Nanobody design against a TonB C-terminal domain

The target was a TonB C-terminal domain-containing protein from Pseudomonadota.

Target sequence: MNNPAPDYPRLSKRLREEGVVVLELVVHKDGSVSQVEVQRSSGYPRLDKAALAAVRNWRYVPATRNGEAIDYRYRQPIEFSLTRAQQ

Starting nanobody: QVQLQESGGGLVQAGGSLRLSCAASGTISDFYLMGWYRQAPGKQREWVAGILYDGVSFYADFVKGRFTISRDNAKNTVFLQMNSLKPEDTAVYYCNRSPGPTSDSRGPWGKGTQVTVSS

Computed backbone of the complex, before any changes:
Amino acid sequence: MNNPAPDYPRLSKRLREEGVVVLELVVHKDGSVSQVEVQRSSGYPRLDKAALAAVRNWRYVPATRNGEAIDYRYRQPIEFSLTRAQQ
Amino acid sequence: QVQLQESGGGLVQAGGSLRLSCAASGTISDFYLMGWYRQAPGKQREWVAGILYDGVSFYADFVKGRFTISRDNAKNTVFLQMNSLKPEDTAVYYCNRSPGPTSDSRGPWGKGTQVTVSS
């Protein structure tokens, strides 16, 4: 249903750390993910770690190629912003 | 500076077909994942289909094999071939970049293209 945003680490809020983490992951035919790794760091390891922890439990719609379900690599950006409202 | 223009909508009888086009401008990185969305009167906008740069495709369950998304990267154009159309498919259709295969896009949105399916 919904993939919850990562928890914004309290120390990162205090230190005003912001950025975008780009993760790379494998989406399986059942919608689960594996091999979640940082493809592009936010510049802050604490934010990167929060993104990894959240996305490991996310679900995706399975990908298809020529009408057939496949496993596929996907790049997922995750934004951490103190000025943008959380949804 | 991505500019998106939808076209190809129209009035068609149930069981008919339409081919929608989405012409986009901008850098190639802005087109990693493109999606089609639709909004019927009084309903929330909903995701219909998505396509990655390399042609890997995603479809909402209600599509049930009736629609096919495709892209021509040389022309920065995304297509939606809609077959076996039903009155329930009546909506304004929008294309946009997508943050994920099923994630709602935040906009900006174009004017869209109206698809009307008569019974």

The site comprised target strand residues V22, R40, Y72 and Y74 to P77, and loop residues N3, W58, Y60 to R65 and I70. Numbering is sequential along each chain, not by an antibody scheme. All structures and binding effects came from computation, not experiment. Each variant mutated the incumbent, the best binder so far, beginning with a nanobody that could not be placed reliably on the target.

1. The D54->E + S57->G + F58->L + R106->Y variant was predicted to be detrimental. Neither it nor the start had a dependable pose, so contacts could not explain these CDR2 and CDR3 changes.

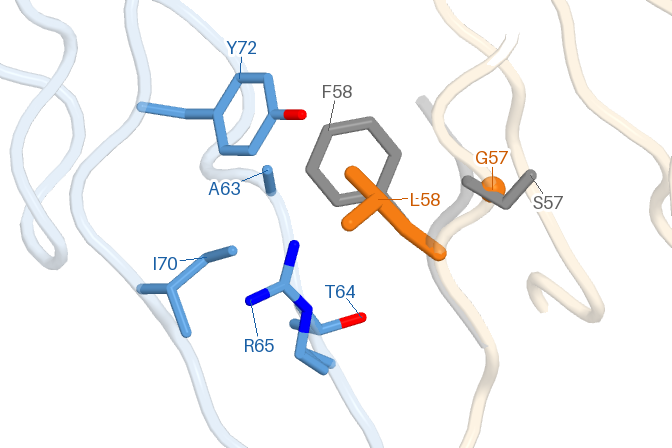
F58->L and S57->G near target A63, T64, R65, I70 and Y72, with the old binder laid onto the new pose (old side chains gray, new orange, target blue). These views use one predicted model apiece and draw its polar contacts as dashes; the description keeps to bonds found in a majority of the models.

2. With D54->V + F58->I, predicted affinity fell. CDR2 lost a charge and an aromatic ring, but the pose remained too uncertain to show why that mattered.

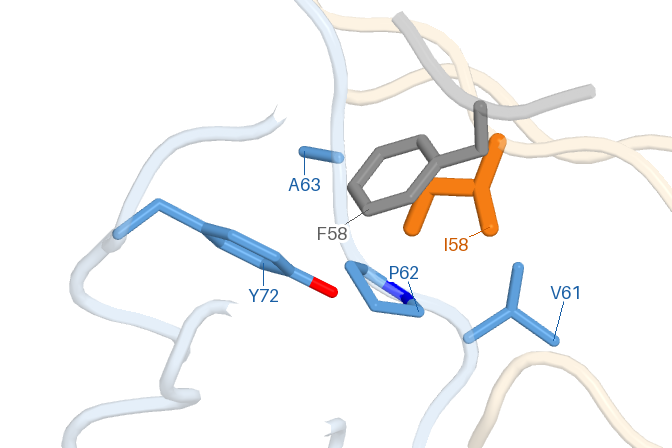
F58->I near target V61, P62, A63 and Y72.

3. Relative to the incumbent, F31->L + G100->F gave a far better predicted binder and was carried forward. A credible pose emerged: binder L31 in CDR1 lay against target V22 and R75, while binder F100 in CDR3 rested on target Y60 and V61 and hydrogen-bonded through its backbone to target Q76. A ring replacing glycine plausibly supplied a hydrophobic anchor, though neither mutation was tested alone.

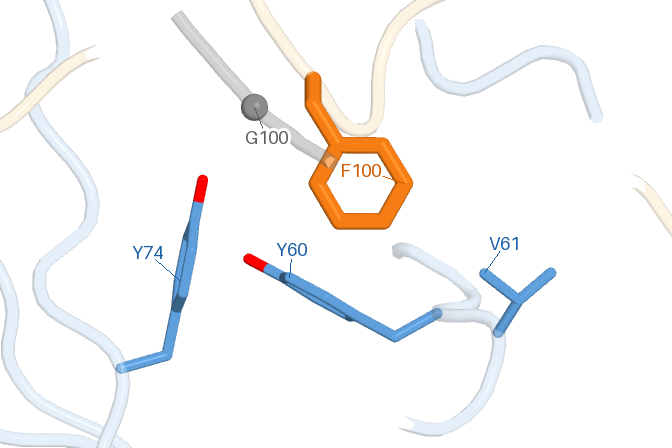
G100->F near target Y60, V61 and Y74.

4. In the presence of L33->R, predicted binding appeared diminished. The CDR1 leucine had only grazed target Y74, whereas arginine reached target P77. The binder lost its D30 salt bridge and L31 contact with target R75, and its Y32 contact with target P77. The long, charged side chain probably disturbed its neighbours.

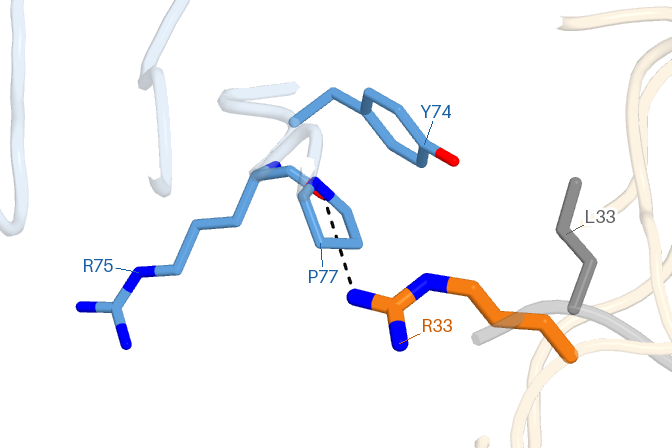
L33->R near target Y74, R75 and P77.

5. The D30->N + L52->N + S57->T + T102->G variant was computed to be beneficial and became the incumbent. The pose shifted. Binder T57 kept serine's backbone hydrogen bonds to target T64 and added side-chain ones. Binder N52 exchanged leucine's packing against target Y72 and Y74 for a hydrogen bond to Y72. Position 102 withdrew from target N3 and W58, which binder F100 took up. Binder N30 replaced the salt bridge to target R75 with a backbone hydrogen bond, and binder D54 lost its bridge to target R65. Better CDR2 hydrogen bonding may have outweighed those losses, but no single mutation could be credited.

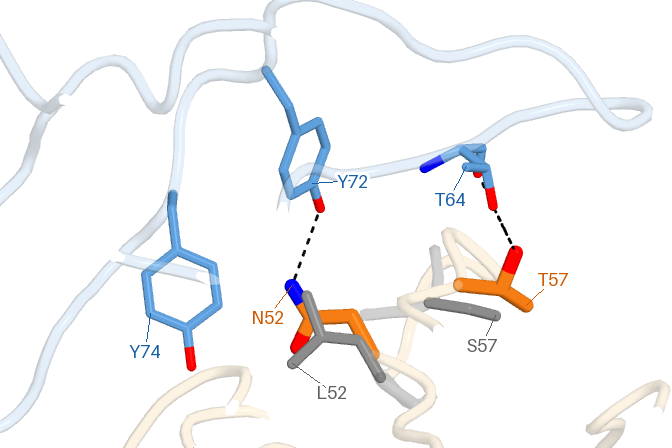
S57->T and L52->N near target T64, Y72 and Y74.

6. With F58->I, predicted affinity fell sharply. The CDR2 phenylalanine had nestled among target V61, P62, A63, Y72 and Y74, and isoleucine left no reliable pose. A smaller, branched side chain probably could not span this hydrophobic patch.

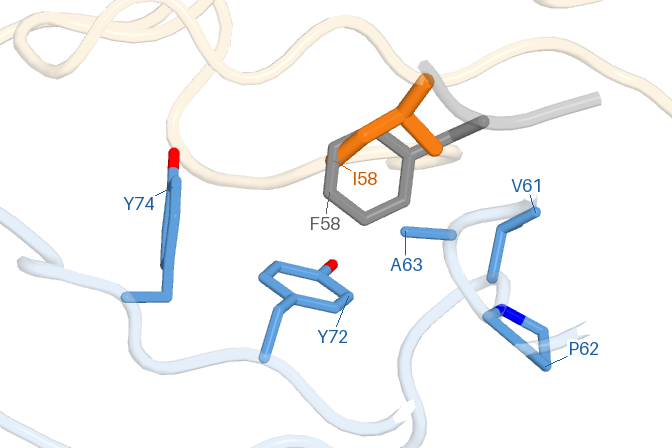
F58->I near target V61, P62, A63, Y72 and Y74.

7. Relative to the incumbent, F100->L gave a poorer predicted binder. Leucine still met target W58 and Y60 but missed target M1 and N3, and binder P101 lost its packing and backbone hydrogen bond with target V61. New contacts with target Y74 did not compensate. Phenylalanine apparently seated CDR3 better.

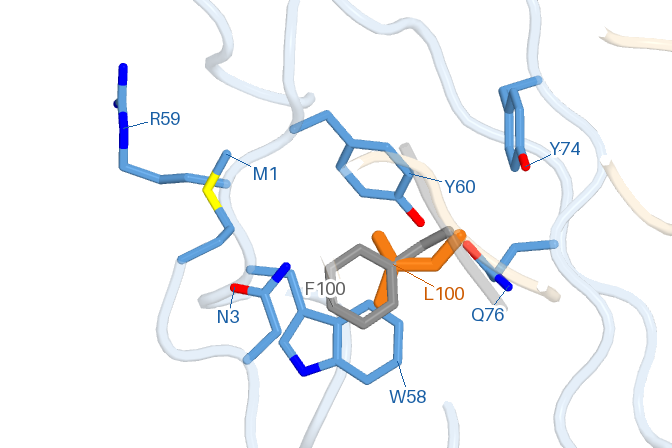
F100->L near target M1, N3, W58, R59, Y60, Y74 and Q76.

8. In the presence of Y32->I, predicted binding appeared enhanced, and the mutation was kept. The CDR1 tyrosine had leaned on target P77, while isoleucine made no lasting contact, so the contacts did not explain the gain.

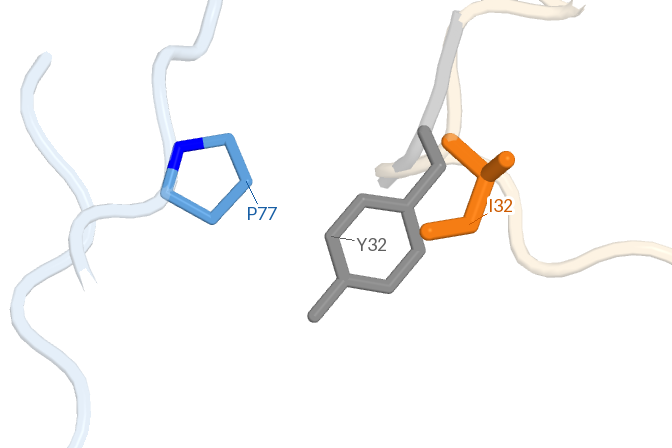
Y32->I near target P77.

9. The L31->I + S103->R variant was predicted to be detrimental. Isoleucine only brushed target V22, R75 and P77, where leucine had sat firmly against V22 and R75. Binder R103 gained a hydrogen bond to the target N3 backbone, but binder P101 lost its bond to target V61. Either loss could have been responsible.

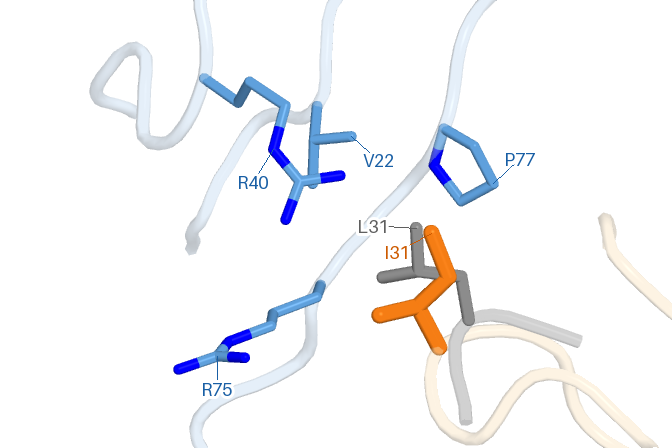
L31->I near target V22, R40, R75 and P77.

10. With D54->G + Y59->M, computed affinity fell. Glycine gave up aspartate's hydrogen bond and packing with target Y72, and binder V56 lost contact with target A63. Position 59 merely skimmed the target before and after, making the missing aspartate the likelier cause.

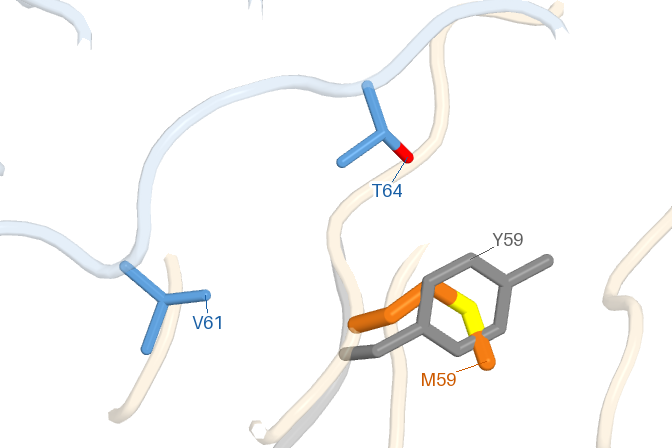
Y59->M near target V61 and T64.

11. Relative to the incumbent, N52->L + V56->S + F100->Y + S103->K gave a far poorer predicted binder, with no trustworthy pose. Leucine could not make asparagine's hydrogen bond to target Y72, and polar serine replaced a valine that had fitted against target A63, I70 and Y72. These effects could not be separated from the CDR3 changes.

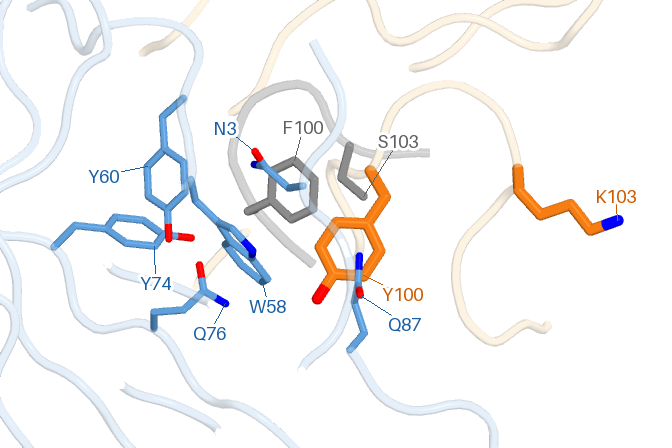
F100->Y and S103->K near target N3, W58, Y60, Y74, Q76 and Q87, with the variant laid onto the earlier pose.

12. In the presence of L31->I + V56->L + P99->T + F100->V, predicted binding appeared greatly diminished. On the binder, I31 lost steady contact, L56 missed target I70, V100 retained only target Y60, and N52 and D54 lost their hydrogen bonds to target Y72. Binder T99 added contacts with target Y74 and P77, apparently too little to offset the widespread loosening.

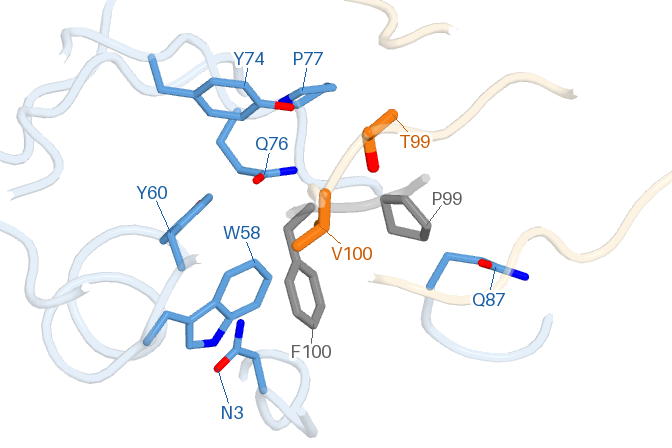
F100->V and P99->T near target N3, W58, Y60, Y74, Q76, P77 and Q87.

13. The L31->I + L33->I + F58->W + F100->Y variant was predicted to be strongly detrimental. The new side chains kept their predecessors' partners, and the binder's tryptophan even hydrogen-bonded to the target V61 backbone. However, binder D54 let go of target Y72, and binder P101 lost its bond to target V61. The larger rings may have nudged those residues aside.

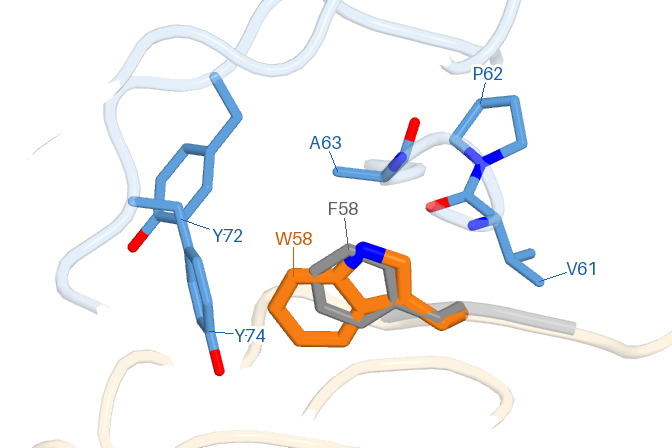
F58->W near target V61, P62, A63, Y72 and Y74.

14. With P99->L, predicted affinity stayed about where it was, and the incumbent remained. Leucine preserved the backbone hydrogen bond to target Q76 and added contact with target Q87. This CDR3 position seemed to work mainly through its backbone.

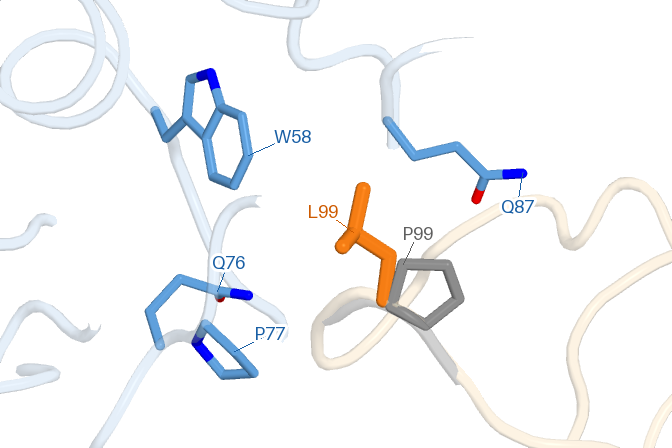
P99->L near target W58, Q76, P77 and Q87.

15. Relative to the incumbent, N52->T + F58->W + P101->L + G102->S gave a much poorer predicted binder that could not be placed reliably. Binder P101 had lain against target Y60 and Y74 while bonding to the target V61 backbone. Replacing this rigid residue along with the CDR2 contacts at 52 and 58 probably unsettled both loops.

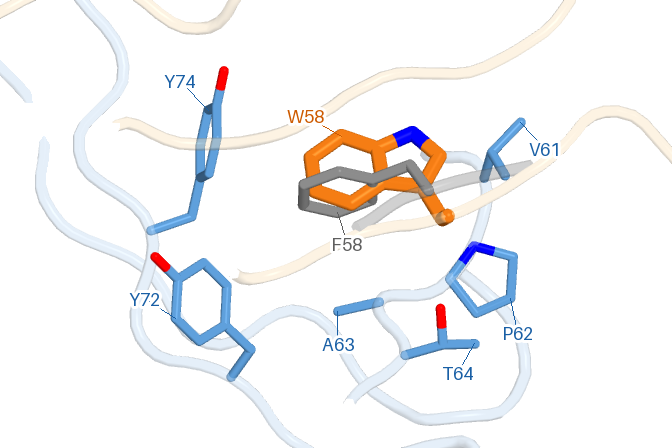
F58->W near target V61, P62, A63, T64, Y72 and Y74, with the variant laid onto the earlier pose.

16. In the presence of G102->R + R106->W, predicted binding appeared essentially unaffected, and neither mutation was kept. Both CDR3 positions had been largely free. The new arginine reached target N3, P4, A5 and W58, the tryptophan met target P77 and E79, and binder D54 regained its salt bridge to target R65. But binder F100 lost target N3 and W58, and binder P99 its bond to target Q76, so gains and losses perhaps cancelled.

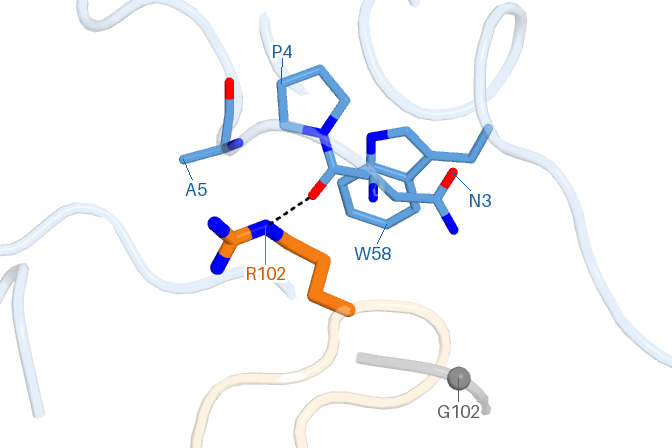
G102->R near target N3, P4, A5 and W58, with the old binder laid onto the new pose.

17. The L33->P variant was computed to be strongly detrimental. Proline met target P77 instead of grazing target Y74, and the pose moved. Binder L31 lost target R75, framework W47 lost target V61, and binder N52 lost its bond to target Y72. Together with the arginine result, this suggested that leucine helped position CDR1.

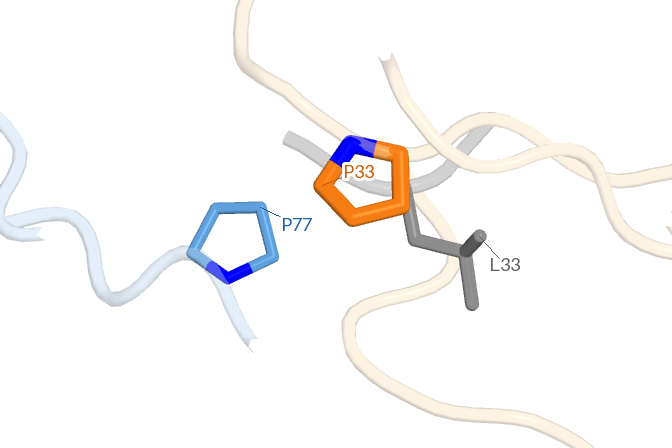
L33->P near target P77, with the old binder laid onto the new pose.

18. With L31->F + N52->T + Y53->F + F58->Y, predicted affinity dropped steeply and the pose became uncertain. Binder Y53 had been marginal, but the other residues had engaged target V22, R75 and the patch around Y72. Their individual shares of the loss were unresolved.

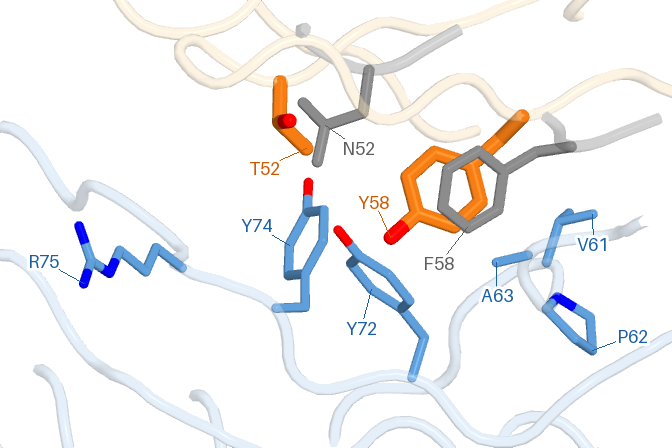
F58->Y and N52->T near target V61, P62, A63, Y72, Y74 and R75.

The best design overall was variant 8, carrying D30->N + F31->L + Y32->I + L52->N + S57->T + G100->F + T102->G. It had a confidently modelled interface and was predicted to bind far better than the start.

Final sequence: QVQLQESGGGLVQAGGSLRLSCAASGTISNLILMGWYRQAPGKQREWVAGINYDGVTFYADFVKGRFTISRDNAKNTVFLQMNSLKPEDTAVYYCNRSPFPGSDSRGPWGKGTQVTVSS

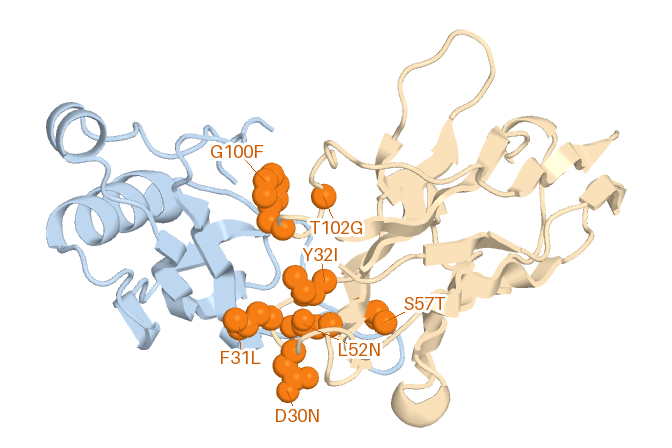
The final complex, with the target pale blue, the binder pale orange and side chains differing from the start as orange spheres.

The predictions favored phenylalanine at binder 58, against target V61, P62, A63, Y72 and Y74, and at binder 100, against target N3, W58 and Y60. Smaller aliphatic residues did worse at both, and other aromatics appeared only in poorer multi-mutation variants.

With less direct evidence, they favored polar binder N52 and D54 bonding to target Y72, and binder T57 bonding to target T64. Compact hydrophobic residues completed the interface: binder L31 at target V22 and R75, binder V56 at target A63, I70 and Y72, and binder P101 at target Y60, V61 and Y74.

They preferred isoleucine over tyrosine at binder 32, tolerated leucine at 99, and disfavored arginine or proline at 33. Extra contacts brought no predicted benefit when they came at the expense of these central ones.